Q: The target is the CD-NTase-associated protein 12/Pycsar effector protein TIR domain-containing protein from Sporocytophaga, and the binder is an 85-residue minibinder.
Target sequence: MNTLIFFSISSGENFQYENTLLSSLKEQLTITTFFDFDNHSEGILFGYFSRILEENKKEDQNTMVIIEASESTTKGVIPFCETLLKSKDYVKAILIGEHAIVEKMLASLKSFNKVKNPDAQDLIALIQSSISNESASR
Starting binder sequence: MSEFMRRYGVSEEELREILRELKEEFREGKYRTKEGKQRFKKDIVRLIKFLAPEVGQREIFEEDPEEAERKYPVVAPLIRFHRSI

Computed backbone of the complex, before any changes:
């Protein structure tokens, strides 16, 4: 596993260019490819999300998907989850927070973990543990 | 071809097509509001960082354009486009 996708679910009022948790993951994980977008992203970025999943599936590689749900908004969430499920046997997902649609749609993933308000070290340990066990889940 | 283009599998031709598509999306006017434009610009920054992960926000926003072009020639057209809008 060499890819982490970070997806944010929010109202879209935050215009900061850098997510602190994602920055911590980039600094401490040995993953070579990071990609981030949010529930308001369209066009090219959503296309790259889909392409990354398809390329990793073709290469028999798992993709780690971190979902940070700070709000219950539904905008963009169904298309995101539908796209994930096309590669469901190659996806490991961690939901940070609570989101009813994400929890319902992604319940069929073999590796779906829900954490509430983790510190960065707990999240990193969970991701690293998931990486160590990935070859057995295909 | 630069080292990081080979590393992430993006050709110069593909980058030119990405840029063409971004310009078309912007021209179609979907981003007329301040909020919509800011989101479009944020997504361009995310794409730059995906293609060239060692590029910082300072290189994108603050550094001299000529220096940014020397350091990261492959993504320089995207940086230039981001600054132009």
């Amino acid at each position: 596993m060499n890819t982490l996708i970070f997806f944010s679910i929010s109202s879209g009022e935050n215009f900061q260019y850098e997510n602190t948790l994602l920055s911590s993951l980039k600094e401490q994980l040995t993953i070579t490819t990071f990609f981030d977008f949010d529930n308001h992203s369209e066009g090219i970025l959503f296309g790259y999300f889909s392409r990354i999943l398809e390329e990793n599936k073709k290469e028999d590689q798992n993709t780690m998907v971190i979902i940070e749900a700070s709000e219950s908004t539904t905008k963009g969430v169904i298309p995101f989850c539908e796209t994930l499920l096309k590669s469901k046997d190659y996806v490991k997902a961690i939901l940070i927070g609570e989101h009813a649609i994400v929890e319902k749609m992604l319940a069929s993933l073999k590796s779906f973990n829900k954490v509430k308000n983790p510190d960065a070290q707990d999240l990193i340990a969970l991701i690293q543990s998931s990486i160590s066990n990935e070859s057995a889940s295909r | 071809m630069s080292e990081f283009m080979r590393r992430y599998g993006v050709s110069e031709e593909e980058l030119r097509e990405i840029l063409r598509e971004l310009k078309e999306e912007f021209r179609e006017g979907k981003y007329r509001t301040k909020e919509g434009k800011q989101r479009f610009k944020k997504d361009i920054v995310r794409l730059i960082k995906f293609l060239a992960p060692e590029v910082g926000q300072r290189e994108i926003f603050e550094e001299d354009p000529e220096e940014a072009e020397r350091k990261y020639p492959v993504v320089a057209p995207l940086i230039r486009f981001h600054r132009s809008i």
Both the structures of the complexes and the verdicts on binding are computed; nothing here is measured. The first mutant is I18L+K42Y+D43L. In the parent, I18 on the binder's second helix packs against target Y48. On the third helix, K42 hydrogen-bonds to the backbone of target Q16 and lies on Y17, while D43 hydrogen-bonds to S41 and packs on S41 and L45, with the like charge of D38 nearby. What do the three replacements do?

A: Computed binding goes down, so the parent stays as it was. L18 shifts its packing to target I44. Y42 covers F15 and Y17 and hydrogen-bonds to D36, but the bond to the Q16 backbone is gone. L43 rests on E42 and L45 without the bond to S41. A likely factor is that leucine cannot replace aspartate's polar contact, though the three changes can't be separated.

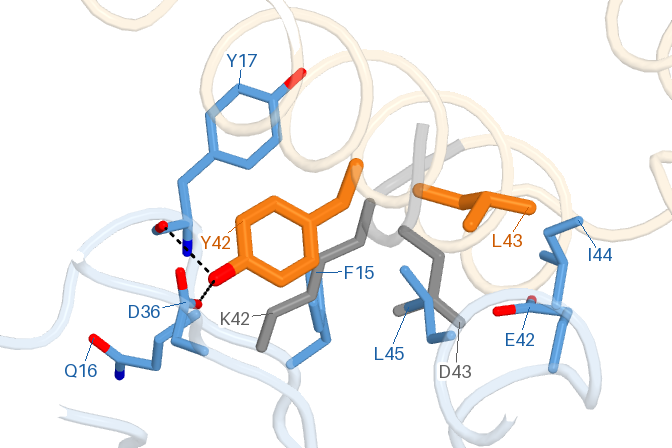
Close-up of K42Y and D43L near target residues F15, Y17, D36, E42 and L45, with the old side chains gray, the new ones orange and the target's residues blue. Each close-up shows one of several predicted models, with close polar atoms joined by dashes; the discussion ignores those that don't recur across predictions.

Q: Next is R46K+L47Y+F61D. R46, on the third helix, forms salt bridges with target D36 and D38, hydrogen-bonds to S41 and packs on D36, F37, D38 and L45. Its neighbor L47 packs on L45 and Y48. F61, on the fourth helix, packs on Y17. Does this mutant hold up?

A: It is predicted to bind much worse, and it is not adopted. The model no longer places the binder with confidence, so there are no new contacts to interpret. One plausible contributor is F61D, which puts a charged side chain where an aromatic ring lay on target Y17. The trio doesn't show how much each replacement costs.

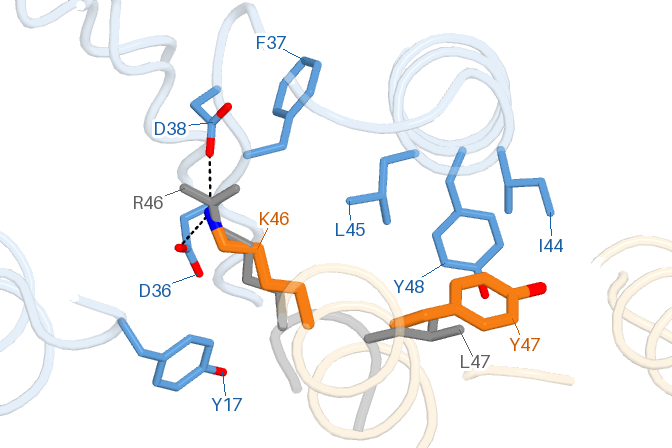
Close-up of R46K and L47Y near target residues D36, F37, D38, L45 and Y48.

Q: Now a single replacement, G56P. G56 sits in a loop of the binder and has no steady contact with the target. Does proline matter there?

A: Predicted binding is essentially unchanged, and the parent is kept. P56 doesn't reach the target either. Elsewhere, binder F40 now packs on target E42, while binder E25 and D43 come close to that same residue with like charge. With position 56 away from the interface, a small effect is unsurprising.

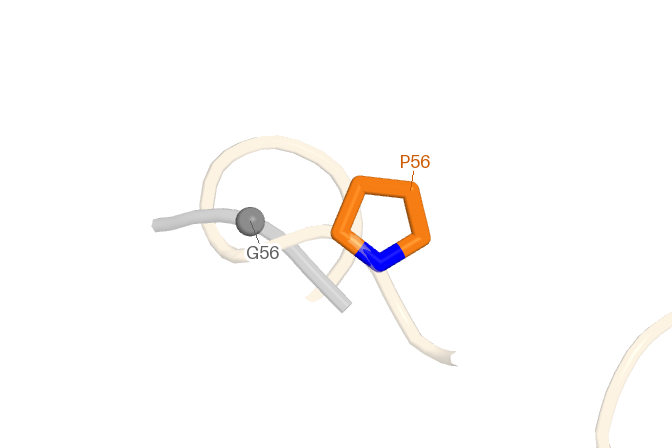
Close-up of G56P, where no target residue is close enough to be drawn.

Q: The next mutant is I18A+L22G+R46M. I18 and L22 both sit on the second helix, packing on target Y48 and I44 respectively. R46 is the arginine that pairs with D36 and D38, bonds to S41 and packs on the residues around them. What happens when all three change?

A: The calculation disfavors the mutant, and the parent remains in place. A18 only grazes I44, G22 reaches nothing steadily, and M46 still packs on D36 and F37 but has no salt bridges. There are some gains: G9's backbone hydrogen-bonds to target R51, and binder R39 and K42 pack on F15. The likely reason for the loss is that smaller or uncharged side chains give up packing and charge pairing together, in shares that can't be assigned.

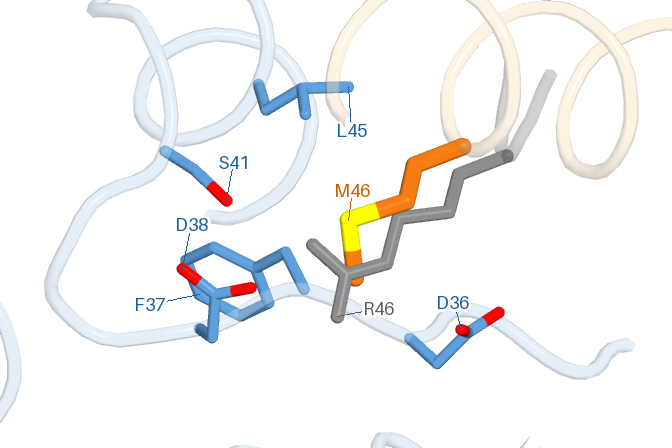
Close-up of R46M near target residues D36, F37, D38, S41 and L45.

Q: Y8F comes next, alone. Y8 is on the first helix and makes only slight contact with target T33. The replacement removes a hydroxyl and keeps the ring. Which way does it go?

A: Predicted binding is stronger, so F8 is carried forward into a new parent. The contacts don't explain why: F8 has no steady contact with the target in this model, and the salt bridge between binder K49 and target E18 disappears.

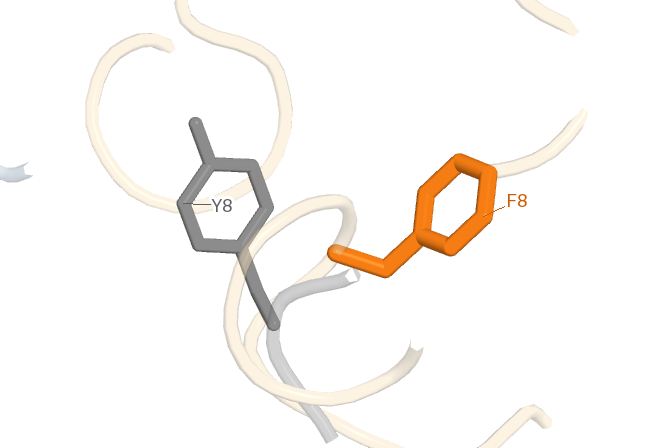
Close-up of Y8F, with the old binder laid onto the new pose and no target residue close enough to be drawn.

Q: With F8 in the parent, the next replacement is F50R. F50 lies on the third helix and packs on target T33, F35, Y48 and I52. Can arginine take its place?

A: Arginine is expected to reduce affinity here, and F50 stays. R50 still packs on F35, Y48 and I52, but not on T33. V10 gains packing on Y48 and Y31 a hydrogen bond to E42, while L22 loses I44, V45 loses Y17 and K30 loses its salt bridge with E42. A likely reason is that a charged side chain suits this largely nonpolar, aromatic patch less well than phenylalanine does.

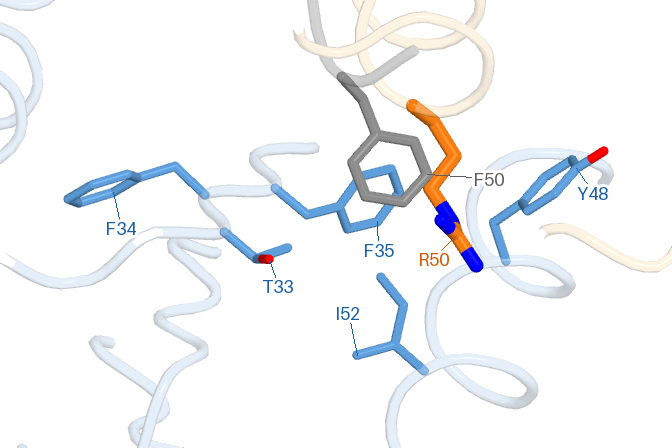
Close-up of F50R near target residues T33, F34, F35, Y48 and I52.

Q: G9L is next. G9 is in the loop after the first helix and makes no steady contact. Does a larger side chain find something to hold?

A: Not enough to matter: the calculation sees no real difference, and the parent keeps G9. L9 only brushes target Y48 and R51. Around it, F4 packs on T33, while F8 packs on I52 and its backbone hydrogen-bonds to R51. The weak contact of leucine itself fits the flat result.

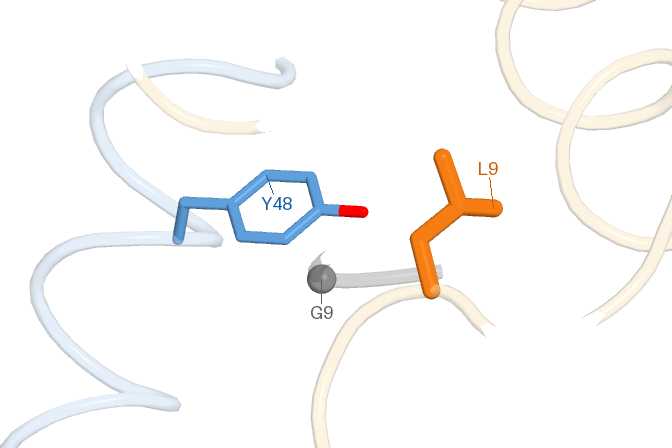
Close-up of G9L near target residue Y48.

Q: Another trio: E35K+F40L+H82F. E35 and F40 are on the third helix; E35 packs on target F15, and F40 has no steady contact. H82, on the last helix, just touches Y17. What does the calculation make of them?

A: Computed binding goes up by a large margin, and all three replacements join the parent. K35 still packs on F15 and adds packing and a salt bridge with target E13. L40 lightly touches E42, and F82 now packs on Y17. F8 also packs on T33 and I52, and G9's backbone bonds to R51, while R39 leaves H40. The new charge pair and the added aromatic packing probably help, but the trio doesn't isolate either one.

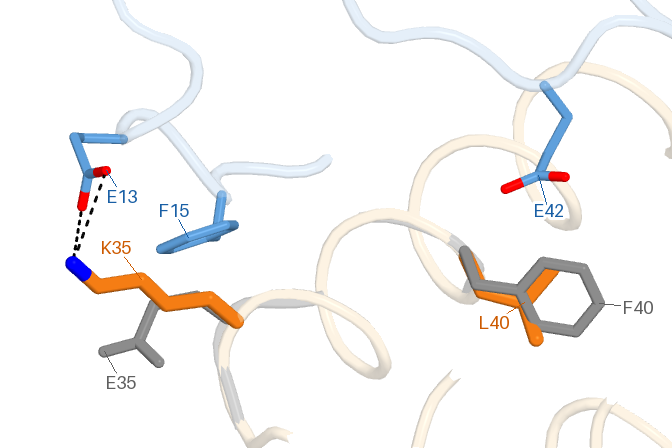
Close-up of E35K and F40L near target residues E13, F15 and E42.

Q: In this parent, F8 packs on target T33, I52 and E55. What if it becomes a larger aromatic, F8W?

A: Predicted binding is about level, so phenylalanine stays. W8 keeps all three contacts and adds N56, while R46 loses its packing on D38. The extra reach of tryptophan seems to bring no net advantage.

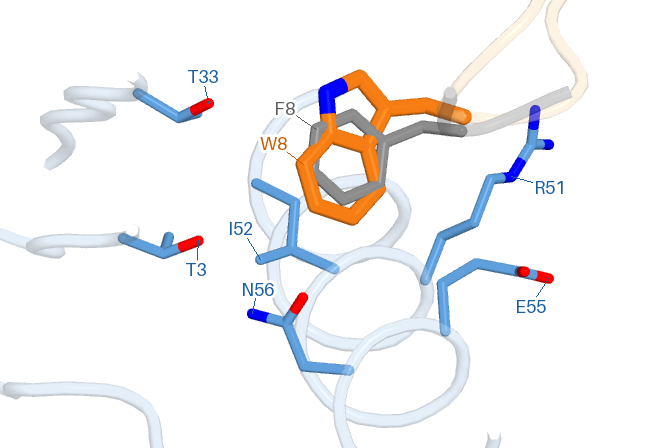
Close-up of F8W near target residues T3, T33, R51, I52, E55 and N56.

Q: Now R7T+Q38L+F82Y. R7, on the first helix, hydrogen-bonds to target N56. Q38, on the third helix, packs on F15. F82 packs on Y17, and tyrosine would add only a hydroxyl. How does the mutant fare?

A: It is predicted to bind far worse, and none of the three is kept. T7 and Y82 have no steady contact, while L38 still packs on F15. Binder E14 also loses its hydrogen bond to Y48, F8 its packing on T33 and K35 its packing on F15, against small gains from R39 on H40 and L51 on Y48. The lost packing of residue 82 on Y17 is a reasonable suspect, but the combination can't settle it.

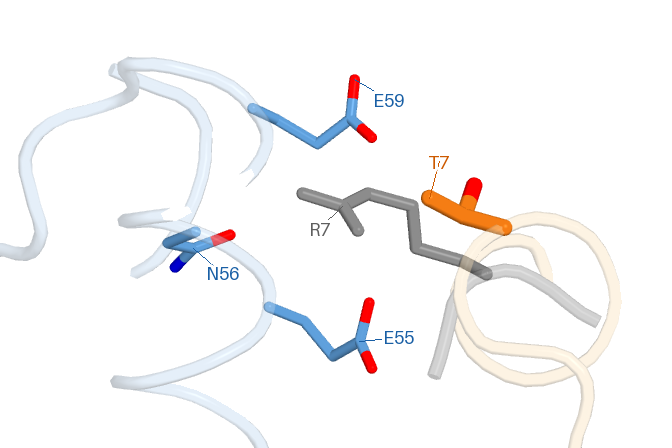
Close-up of R7T near target residues E55, N56 and E59.

Q: A52F is a single replacement in a loop, at a residue with no steady target contact. Does a bulky aromatic change anything?

A: Hardly at all by the calculation, so A52 remains. F52 doesn't reach the target. K42 loses packing on F15 and R46 loses it on D38, yet the prediction barely moves. The position appears to lie outside the working interface.

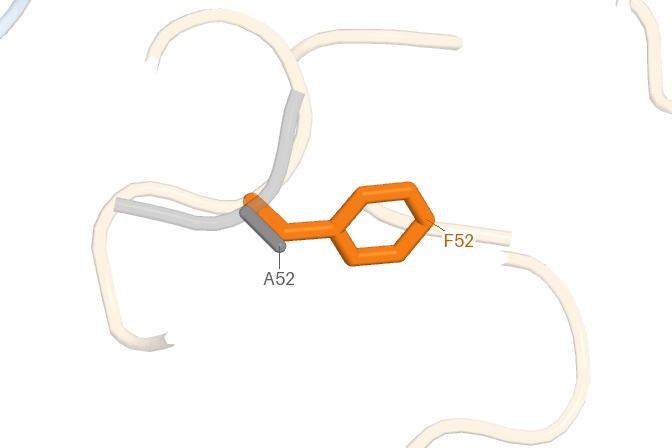
Close-up of A52F, where no target residue is close enough to be drawn.

Q: Next is R7L+K42M+F50M. R7 bonds to target N56. K42 hydrogen-bonds to the backbone of N14 and Q16 and packs on F15 and Y17. F50 packs on F35, Y48 and I52. Can three nonpolar side chains stand in?

A: They come out roughly even with the parent, which is left unchanged. L7 only skims T33 and E55. M42 keeps F15 and Y17 but loses both backbone bonds, and M50 keeps F35 and Y48 but loses I52. F4 gains packing on Y48, and G9's backbone bond to R51 goes. A likely reason for the small effect is that methionine preserves much of the nonpolar packing at 42 and 50.

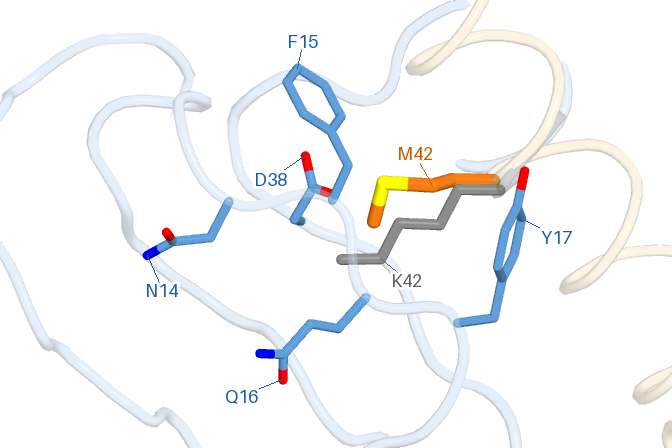
Close-up of K42M near target residues N14, F15, Q16, Y17 and D38.

Q: Then E14I+L40Y+F82E. E14, on the second helix, forms a salt bridge with target R51 and hydrogen-bonds to Y48. L40 brushes E42, and F82 packs on Y17. What follows?

A: Affinity is expected to drop sharply, and the parent stands. I14 only grazes Y48 and R51, Y40 packs on E42, and E82 makes no steady contact. R39 gains a salt bridge with D38 and packing on H40, but F8 loses T33, K41 loses Y17 and K42 loses its bond to the N14 backbone. The loss of E14's charge opposite R51 probably contributes, along with the missing ring at 82; their shares are unknown.

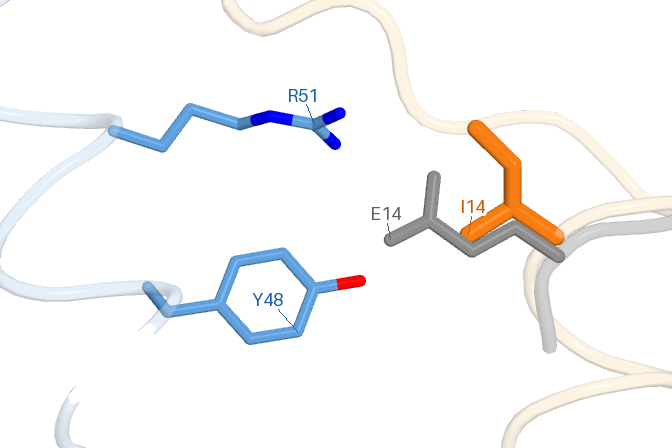
Close-up of E14I near target residues Y48 and R51.

Q: The next mutant, E14Q+Y31L+F50V, keeps a polar group at 14 but removes its charge. Y31, in a loop, hydrogen-bonds to target E42 and packs on it, and F50 packs on F35, Y48 and I52. Is that gentler?

A: No, the calculation strongly disfavors it, and nothing is adopted. Q14 barely reaches R51, L31 only grazes E42, and V50 keeps F35 alone. K30's salt bridge with E42, K42's packing on F15 and G9's backbone bond to R51 also vanish, while F4 gains Y48. Valine is probably too small to fill phenylalanine's place, though the other two replacements may cost as much.

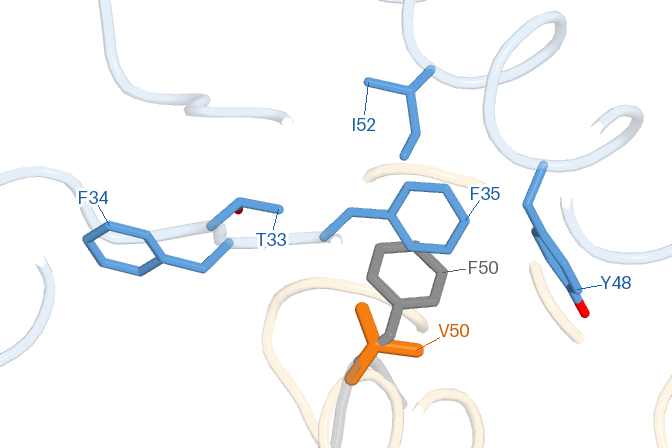
Close-up of F50V near target residues T33, F34, F35, Y48 and I52.

Q: What about E14D+D43E+F61L, where both acids keep their charge? E14 pairs with target R51 and bonds to Y48. D43 bonds to S41 and to the backbone of E42, and packs on S41, E42 and L45, with the like charges of D38 and E42 close by. F61 packs on Y17.

A: Predicted binding is weaker, and the parent is retained. D14 has no steady contact. E43 keeps S41 and L45 but loses its contacts with E42, and L61 still packs on Y17. R39 gains D38 and H40, and F8's backbone bonds to R51, whereas Y31 loses E42. Aspartate's shorter side chain likely explains the lost contacts at 14, but not necessarily the whole decline.

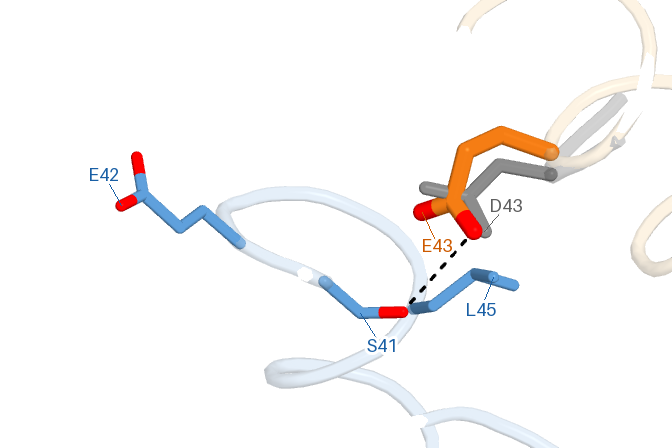
Close-up of D43E near target residues S41, E42 and L45.

Q: Now G36E+Q57V+E63L. G36, on the third helix, and E63, in a loop, have no steady contact. Q57, on the fourth helix, only touches target E18. Where does this lead?

A: The calculation favors it, and all three replacements enter the parent. V57 packs on both Y17 and E18, while E36 and L63 still don't reach the target. Nonpolar valine beside the Y17 ring is a plausible source of the gain, but effects from the other two can't be excluded.

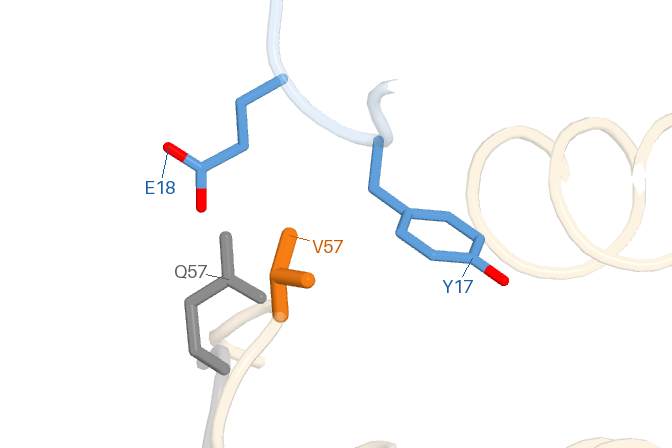
Close-up of Q57V near target residues Y17 and E18.

Q: K41P is a single replacement within the third helix. K41 packs on target Y17. Can proline serve there?

A: It is predicted to bind much worse, so K41 stays. P41 still packs on Y17, but K30 loses its salt bridge with E42, K35 its packing on F15 and R39 its bond to the G12 backbone; R39 gains a salt bridge with D38. Proline is a poor fit inside a helix, so the damage probably comes through the binder's shape rather than the contact at 41.

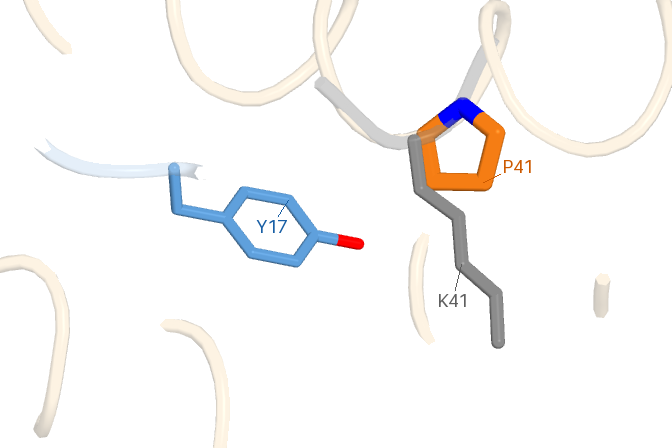
Close-up of K41P near target residue Y17.

Q: Which design stands as the best, and how does it compare with the start?

A: It is the parent carrying Y8F, E35K, G36E, F40L, Q57V, E63L and H82F, and it is predicted to bind far better than the starting design.
Best binder sequence: MSEFMRRFGVSEEELREILRELKEEFREGKYRTKKEKQRLKKDIVRLIKFLAPEVGVREIFELDPEEAERKYPVVAPLIRFFRSI

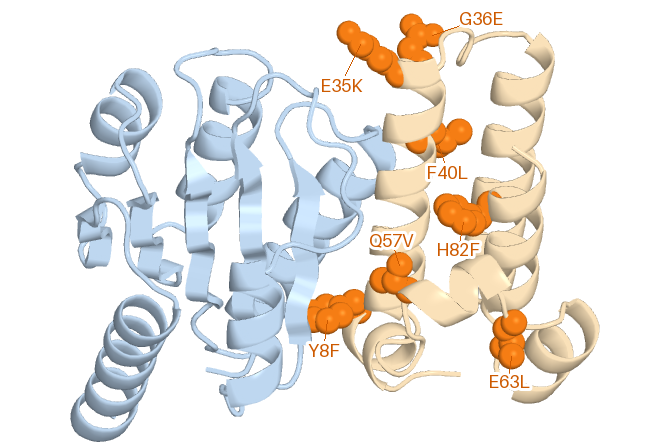
The whole final complex, with the target pale blue, the binder pale orange and the side chains that differ from the start shown as orange spheres.

Q: What, then, does this target want from a binder?

A: The predictions favor a third helix that matches the target's charges and covers its aromatic residues. R46 sits among D36, D38 and S41; lysine and methionine there appear only in losing combinations, so arginine is the safer choice. K35 pairs with E13. D43 bonds to S41, and neither leucine nor glutamate comes out ahead in combination. At 50, a large nonpolar side chain suits F35, Y48 and I52: arginine alone is worse, methionine is tolerated within a trio, and valine appears in a poor one.

On the second helix, E14 faces R51 and Y48. Isoleucine, glutamine and aspartate all lose most of that contact in mutants that fare worse, which supports glutamate without proving its share. I18 and L22 offer nonpolar packing to I44 and Y48.

Target Y17 favors nonpolar neighbors: V57, F61 and F82 all pack on it. Tyrosine or glutamate at 82 loses that contact, in mutants that do much worse.

Avoid proline at 41, charge at 50, and trimming side chains that fill the interface. Positions 9, 52 and 56 seem to offer little, at least for the single replacements tried, and at 8 tryptophan does no better than phenylalanine.